Shaping a nanobody against a bacterial UPF0033 domain protein

The surface that the nanobody covered was a stretch of β-strand with an exposed backbone, where hydrophobic side chains lay among charged ones, together with a neighbouring helix and nearby loops. The target was a UPF0033 domain-containing protein from bacteria. All structures and binding outcomes described here were computed predictions, and none was measured in an assay.

Target sequence: MKNEVKIDRVLDLRGWSCPWCIVKTRSWLSRMKPGQILELFGTDPEALKNLPSILKNGNDRIIEVKKYPDYHRLLIRRG

Starting nanobody sequence: QVQLVESGGGLVQAGGSLTLSCVASGRTFSLVAMGWFRQAPGKEREFVAAINLVLNTTNYADSVKGRFTISRDDAKNTVYLQMNSLKPEETAVYYCAAKDHWRLDLDSDDYDYWGQGTQVTVSS

This is the structural model for those sequences.
Amino acid sequence: MKNEVKIDRVLDLRGWSCPWCIVKTRSWLSRMKPGQILELFGTDPEALKNLPSILKNGNDRIIEVKKYPDYHRLLIRRG
Amino acid sequence: QVQLVESGGGLVQAGGSLTLSCVASGRTFSLVAMGWFRQAPGKEREFVAAINLVLNTTNYADSVKGRFTISRDDAKNTVYLQMNSLKPEETAVYYCAAKDHWRLDLDSDDYDYWGQGTQVTVSS
């Protein structure tokens, strides 16, 4: 059986470069309630490299990762 | 689509050290986690260590914490297991495993790709 995660917000940043991709991600997370899930699409590999460390000191948590040839998809739970 | 090849196994005295290597080939761009499992004769396969290649977090079985270290070399598509202070009861076939989709709290031991294994024998 497939386990589905409920998505509360979708942020599509494919085509956006850092640091704007990070700024947008943090802005959207800041407006979400604890426990809500952000689905994030992006293409800049620097976001994958930097988001884990940027989120480490807070309560937001990456809970799902999938990499595709042209983009990546993340789920982030608002802490 | 992904092939995993382990190496570095062998015979070592108790208290000794070994380094295992796992080289990934094929569609390695998709890999998001890799890990090590082991199976002793007559026992079930057990988790040893894993590394999340995106989050750069590591996890270890309680029995090996402080003695084993998992690490990576992305340029070589290789993951290493440094095993120190080896005990005779750690004699087993060690398997490399990898997955291309990672989700917290879902089938953490359900890996997609497996190597053929490398024998580690720890003598008294």

Residues are numbered sequentially along each chain, without an antibody numbering scheme. The binder's CDR3 loop ran along target residues Ile63 to Lys66, CDR2 reached the helix at Leu48 and Pro52, and CDR1 lay near Lys67 to Pro69. Each mutant carried one binder substitution and was compared with the current lead, initially the starting design.

When the binder underwent Leu55→Ser, its complex with the target was predicted to form far less readily. In CDR2, leucine had rested against the target's Pro52 and Ile62, whereas the mutant could not be placed with confidence. A small, polar serine probably left this hydrophobic patch uncovered.

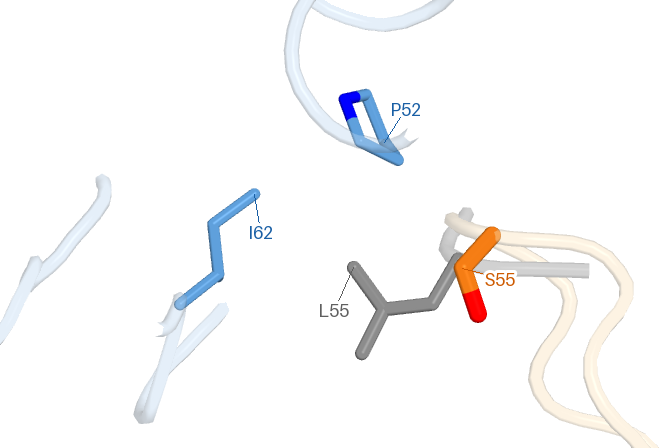
Leu55→Ser overlaid on the lead's pose near Pro52 and Ile62, with the old side chain gray, the new one orange and target residues blue. These views use one predicted model apiece and draw its polar contacts as dashes; the description keeps to bonds found in a majority of the models.

With Arg103→Thr, the binder was expected to bind much worse. This CDR3 arginine had lain along the target's Glu64, formed a salt bridge with it and hydrogen-bonded to the backbone of Asn3. Threonine has neither that reach nor that charge, which may explain why no reliable binding geometry emerged.

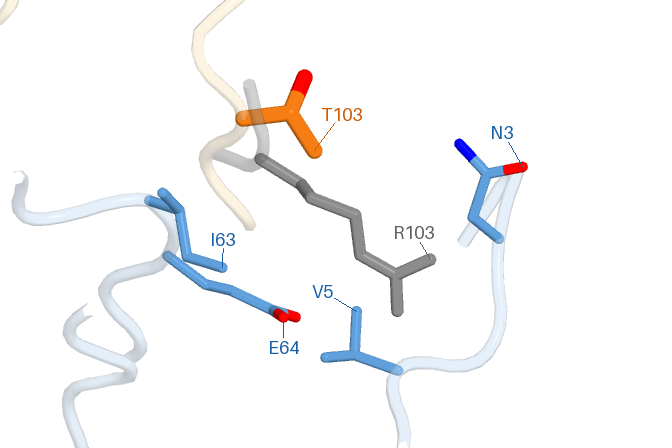
Arg103→Thr with target residues Asn3, Val5, Ile63 and Glu64.

Trp102→His gave a far worse predicted binder. The CDR3 tryptophan had covered the target's Ile63, Glu64 and Val65 while pairing its backbone with that of Val65. The mutant's position was uncertain, suggesting that a smaller, more polar ring could not support this pairing.

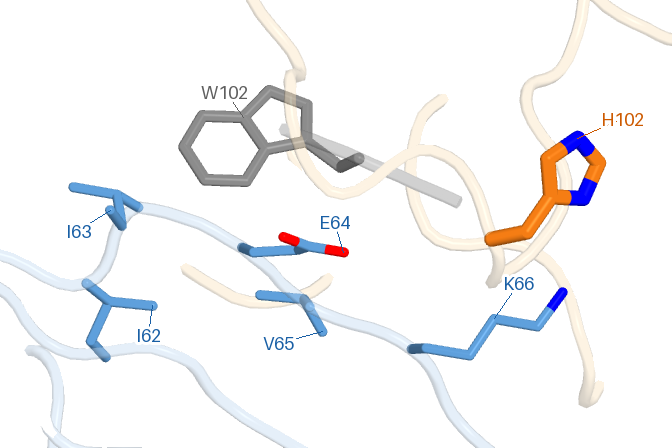
Trp102→His overlaid on the lead's pose beside target residues Ile62 to Lys66.

After Arg103→His, the modelled complex formed much less readily, and its arrangement was doubtful. Histidine can make hydrogen bonds, but it is shorter than arginine and mostly uncharged at neutral pH, so it seemed poorly suited to spanning the target's Glu64 and Asn3.

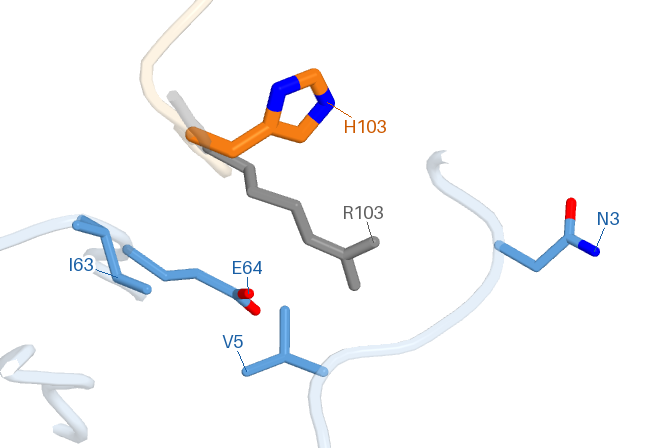
Arg103→His beside Asn3, Val5, Ile63 and Glu64 of the target.

When Leu55→Val was made, predicted binding was worse, though the loss was smaller than with serine. Again there was no dependable pose. Valine kept the hydrophobic character but is a carbon shorter, so reaching the target's Pro52 and Ile62 apparently required length as well.

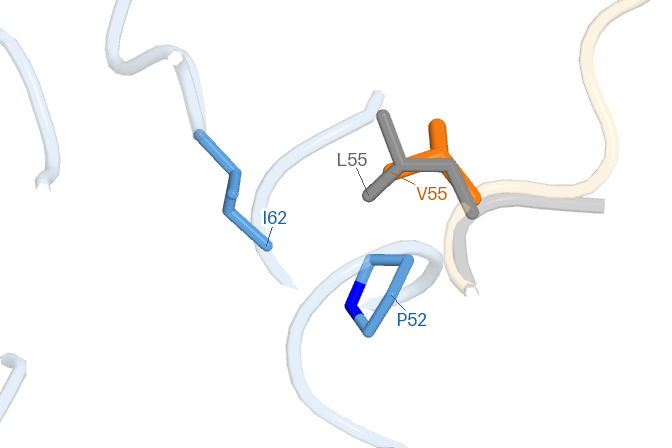
Leu55→Val next to the target's Pro52 and Ile62.

His101→Trp produced a much poorer binder in the prediction. In CDR3, histidine had hydrogen-bonded to the target's Glu64 and nestled against both Glu64 and Lys66. The mutant found no convincing placement, perhaps because the bulky indole could not reproduce that polar fit.

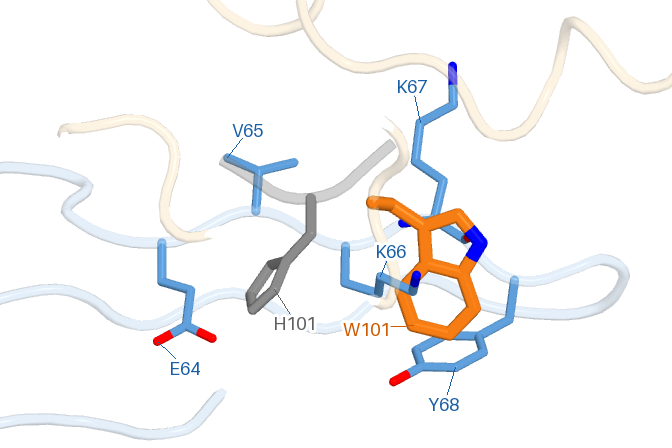
His101→Trp overlaid on the lead's pose along target residues Glu64 to Tyr68.

With Trp102→Asn, the complex was expected to form far less readily, and it could not be modelled reliably. Asparagine has the same backbone groups for pairing with the target's Val65, so the likely deficit was the broad ring that had covered Ile63 to Val65.

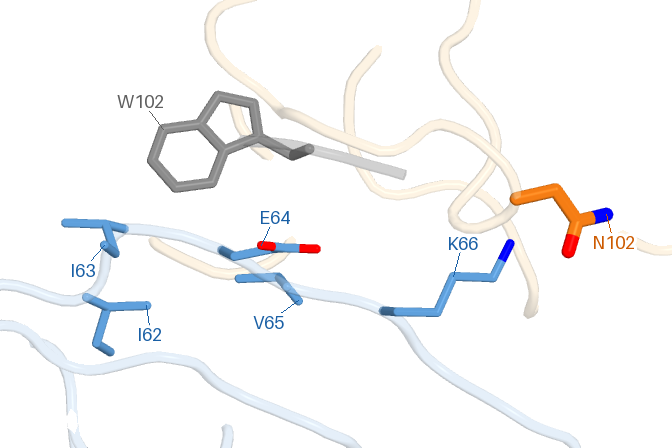
Trp102→Asn overlaid on the lead's pose beside target residues Ile62 to Lys66.

Once Leu31→Lys was introduced, computed binding was much worse. This CDR1 leucine had only grazed the target's Lys67, and the mutant had no trustworthy pose. So faint a contact did not explain the loss, although repulsion between the two lysines was one possibility.

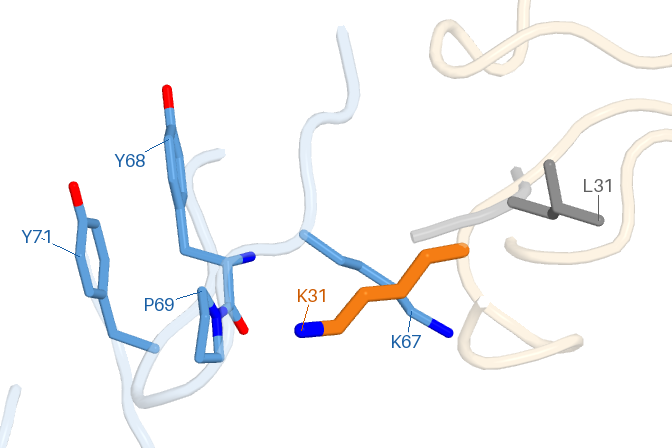
Leu31→Lys overlaid on the lead's pose near the target's Lys67, Tyr68, Pro69 and Tyr71.

Trp102→Phe yielded a worse predicted binder, though less severely than histidine or asparagine. Phenylalanine retained the backbone hydrogen bond and packing with the target's Val65 but lost tryptophan's contacts with Ile63 and Glu64. A hydrophobic ring thus seemed to hold the loop in place, with the larger ring covering more of the strand.

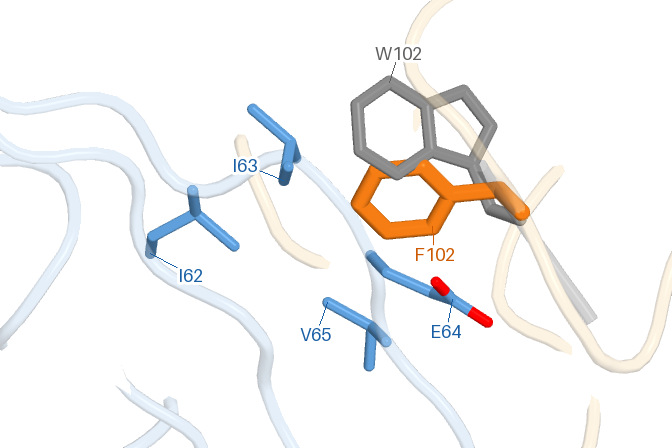
Trp102→Phe with target residues Ile62 to Val65.

When the binder underwent Asp100→Asn, the complex was predicted to form more readily. This CDR3 position exchanged a salt bridge with the target's Lys66 for a backbone-to-backbone hydrogen bond with Lys67, while the binder's Phe29 stopped packing against Tyr68 and Pro69. Exposed salt bridges often contribute little, and the neutral amide may have let the loop pair further along the strand. This mutant became the current lead.

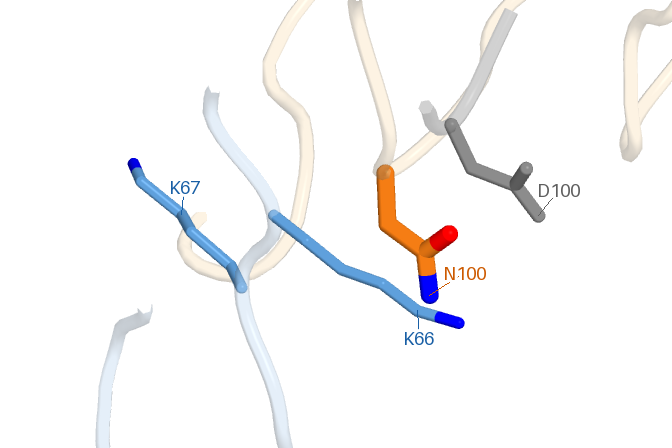
Asp100→Asn beside the target's Lys66 and Lys67.

With Trp102→Asn made in this new lead, binding was expected to be far worse. Tryptophan had still lain over the target's Ile63 and Glu64 and paired with the Val65 backbone, and without it the pose was unreliable. The added backbone bond at binder position 100 evidently could not compensate.

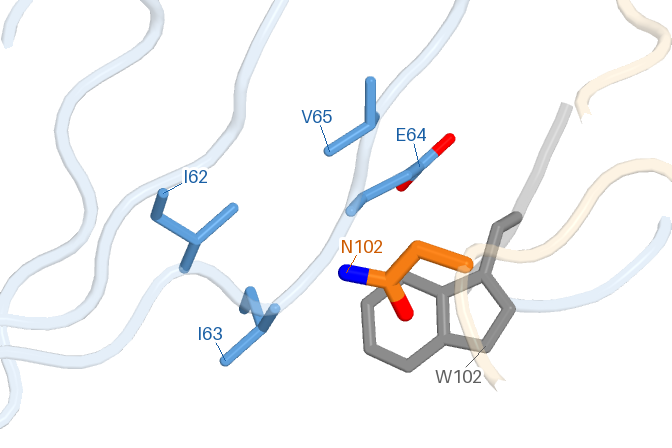
Trp102→Asn with target residues Ile62 to Val65.

His101→Ile resulted in a far weaker predicted binder, with no clear placement on the target. Isoleucine's side chain cannot donate histidine's hydrogen bond to Glu64, and a branched hydrocarbon was probably a poor neighbour for the target's charged Glu64 and Lys66.

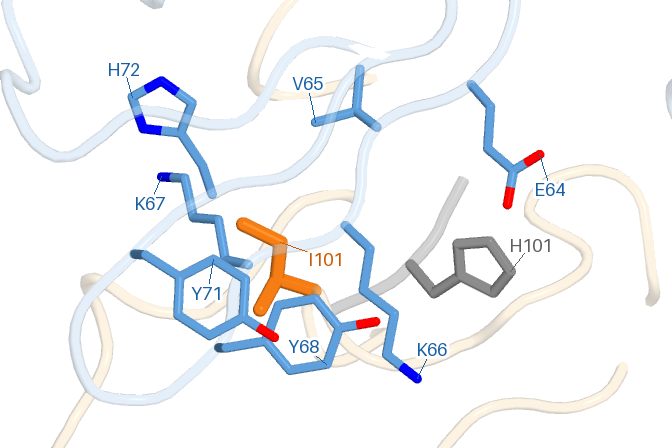
His101→Ile overlaid on the lead's pose near target residues Glu64 to Tyr68, Tyr71 and His72.

After Phe29→Asp, the modelled complex formed more readily. In the current lead, this CDR1 residue made a backbone hydrogen bond to the target's Lys67, and aspartate kept it, so the contacts did not explain the gain. Replacing a ring that no longer packed on the target with a negative charge near lysines may have helped. The substitution was carried forward alongside Asn100.

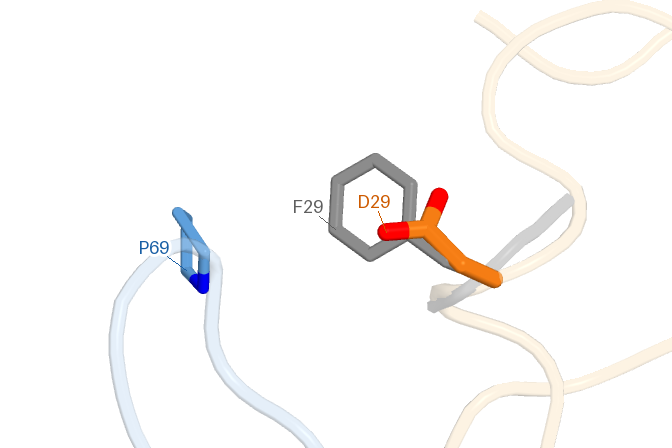
Phe29→Asp near the target's Pro69.

When His101→Trp was made in that background, predicted binding was much worse. Histidine had preserved its hydrogen bond to the target's Glu64 and its packing with Glu64 and Lys66, whereas the mutant's geometry was uncertain. The site still appeared to need a compact polar ring.

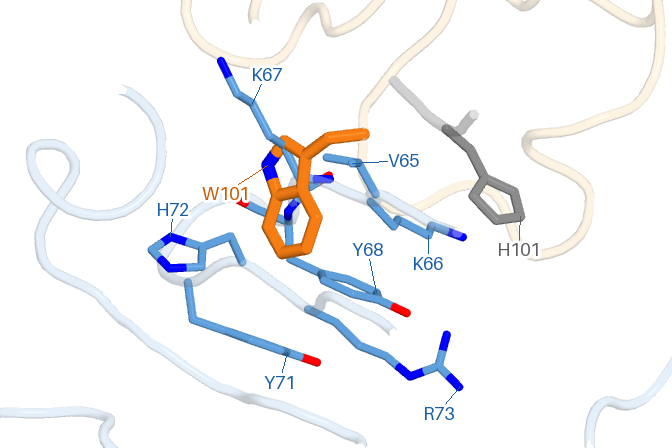
His101→Trp overlaid on the lead's pose near target residues Val65 to Tyr68 and Tyr71 to Arg73.

Asn100→Met gave a worse binder by prediction. Both residues made the backbone hydrogen bond with the target's Lys67, so that bond could not account for the difference. Taken with the aspartate result, this suggested that a short, polar, uncharged side chain best suited the position beside the target's lysines.

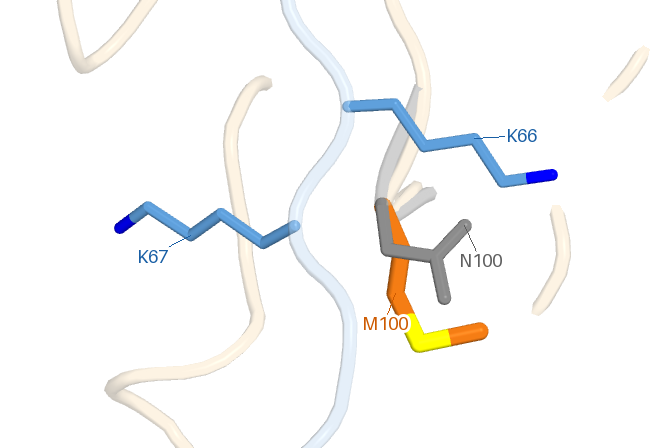
Asn100→Met beside the target's Lys66 and Lys67.

With Arg103→Phe, the complex was expected to form far less readily, and no credible pose was found. In this lead, arginine only packed against the target's Glu64, yet an aromatic ring could not replace it. As with threonine and histidine, the missing length, flexibility and positive charge probably mattered.

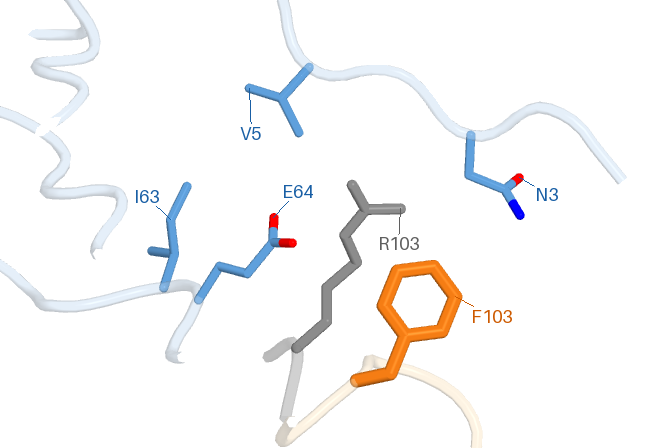
Arg103→Phe overlaid on the lead's pose near the target's Asn3, Val5, Ile63 and Glu64.

Once Ser30→Leu was introduced, the binder was predicted to bind better. Serine in CDR1 had scarcely reached the target's Lys67, whereas leucine packed against Pro69, and the binder's Arg27 gained a hydrogen bond to the Pro69 backbone. Hydrophobic contact with the proline ring plausibly steadied this edge of the interface. The mutant became the current lead, retaining Asp29 and Asn100.

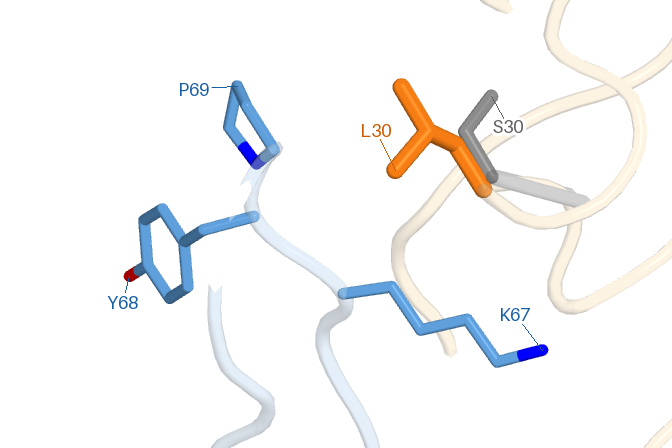
Ser30→Leu with the target's Lys67, Tyr68 and Pro69.

His101→Trp, applied to this lead, made a far worse predicted binder. Histidine's contacts with the target's Glu64 and Lys66 again gave way to an uncertain pose, suggesting that the changes in CDR1 had not relaxed the demand for a close fit here.

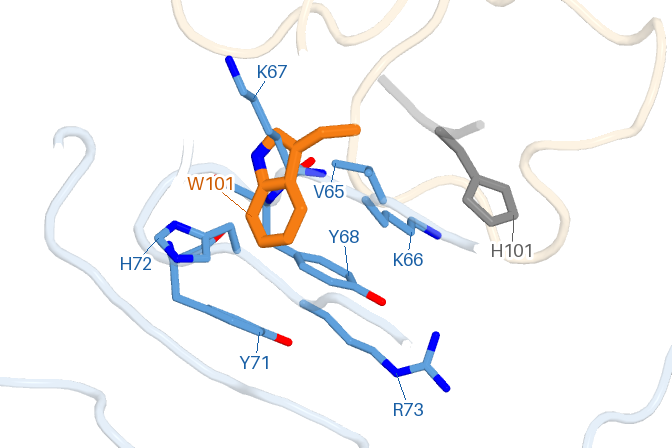
His101→Trp overlaid on the lead's pose near target residues Val65 to Tyr68 and Tyr71 to Arg73.

When the binder underwent Leu31→Met, the complex was predicted to form about as readily. Methionine kept the backbone hydrogen bond that leucine now made to the target's Lys67. Elsewhere, the binder's Leu30, Val54 and Arg103 lost contacts with the target's Pro69, Leu48 and Asn3, respectively, without an evident cost. Unlike lysine, another uncharged, hydrophobic residue seemed tolerable, but the lead kept leucine.

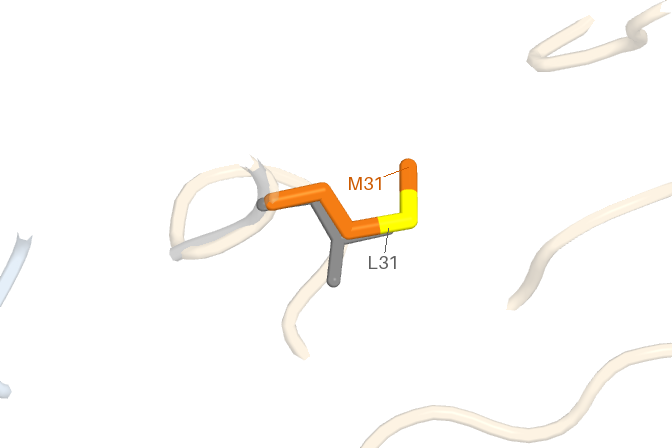
Leu31→Met, with no target residue close enough to be drawn.

The best design overall therefore carried Phe29→Asp + Ser30→Leu + Asp100→Asn. It was predicted to bind far better than the starting nanobody, with a confidently modelled interface.

Final nanobody sequence: QVQLVESGGGLVQAGGSLTLSCVASGRTDLLVAMGWFRQAPGKEREFVAAINLVLNTTNYADSVKGRFTISRDDAKNTVYLQMNSLKPEETAVYYCAAKNHWRLDLDSDDYDYWGQGTQVTVSS

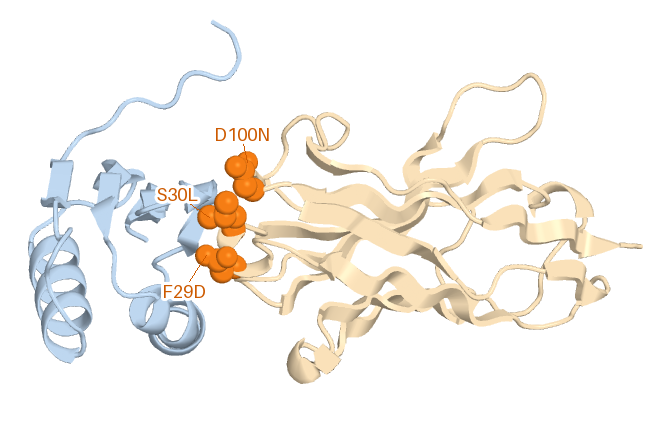
The final complex, with the target pale blue, the binder pale orange and the side chains that differ from the start as orange spheres.

The predictions favored a binder whose CDR3 paired with the target's exposed strand, joining the backbones of binder residues 100, 102 and 104 to Lys67, Val65 and Ile63. The preferred side chains there were a small neutral amide at 100, histidine at 101 against Glu64 and Lys66, tryptophan at 102 across the strand, and arginine at 103 reaching Glu64 and Asn3. On either side, they favored a full-length leucine at binder position 55 against Pro52 and Ile62, leucine at 30 against Pro69, aspartate over phenylalanine at 29, and leucine or methionine at 31. The changes to avoid, by these predictions, were smaller side chains at 55 or 102, bulky or hydrophobic ones at 101, loss of the arginine at 103, methionine at 100 and lysine at 31.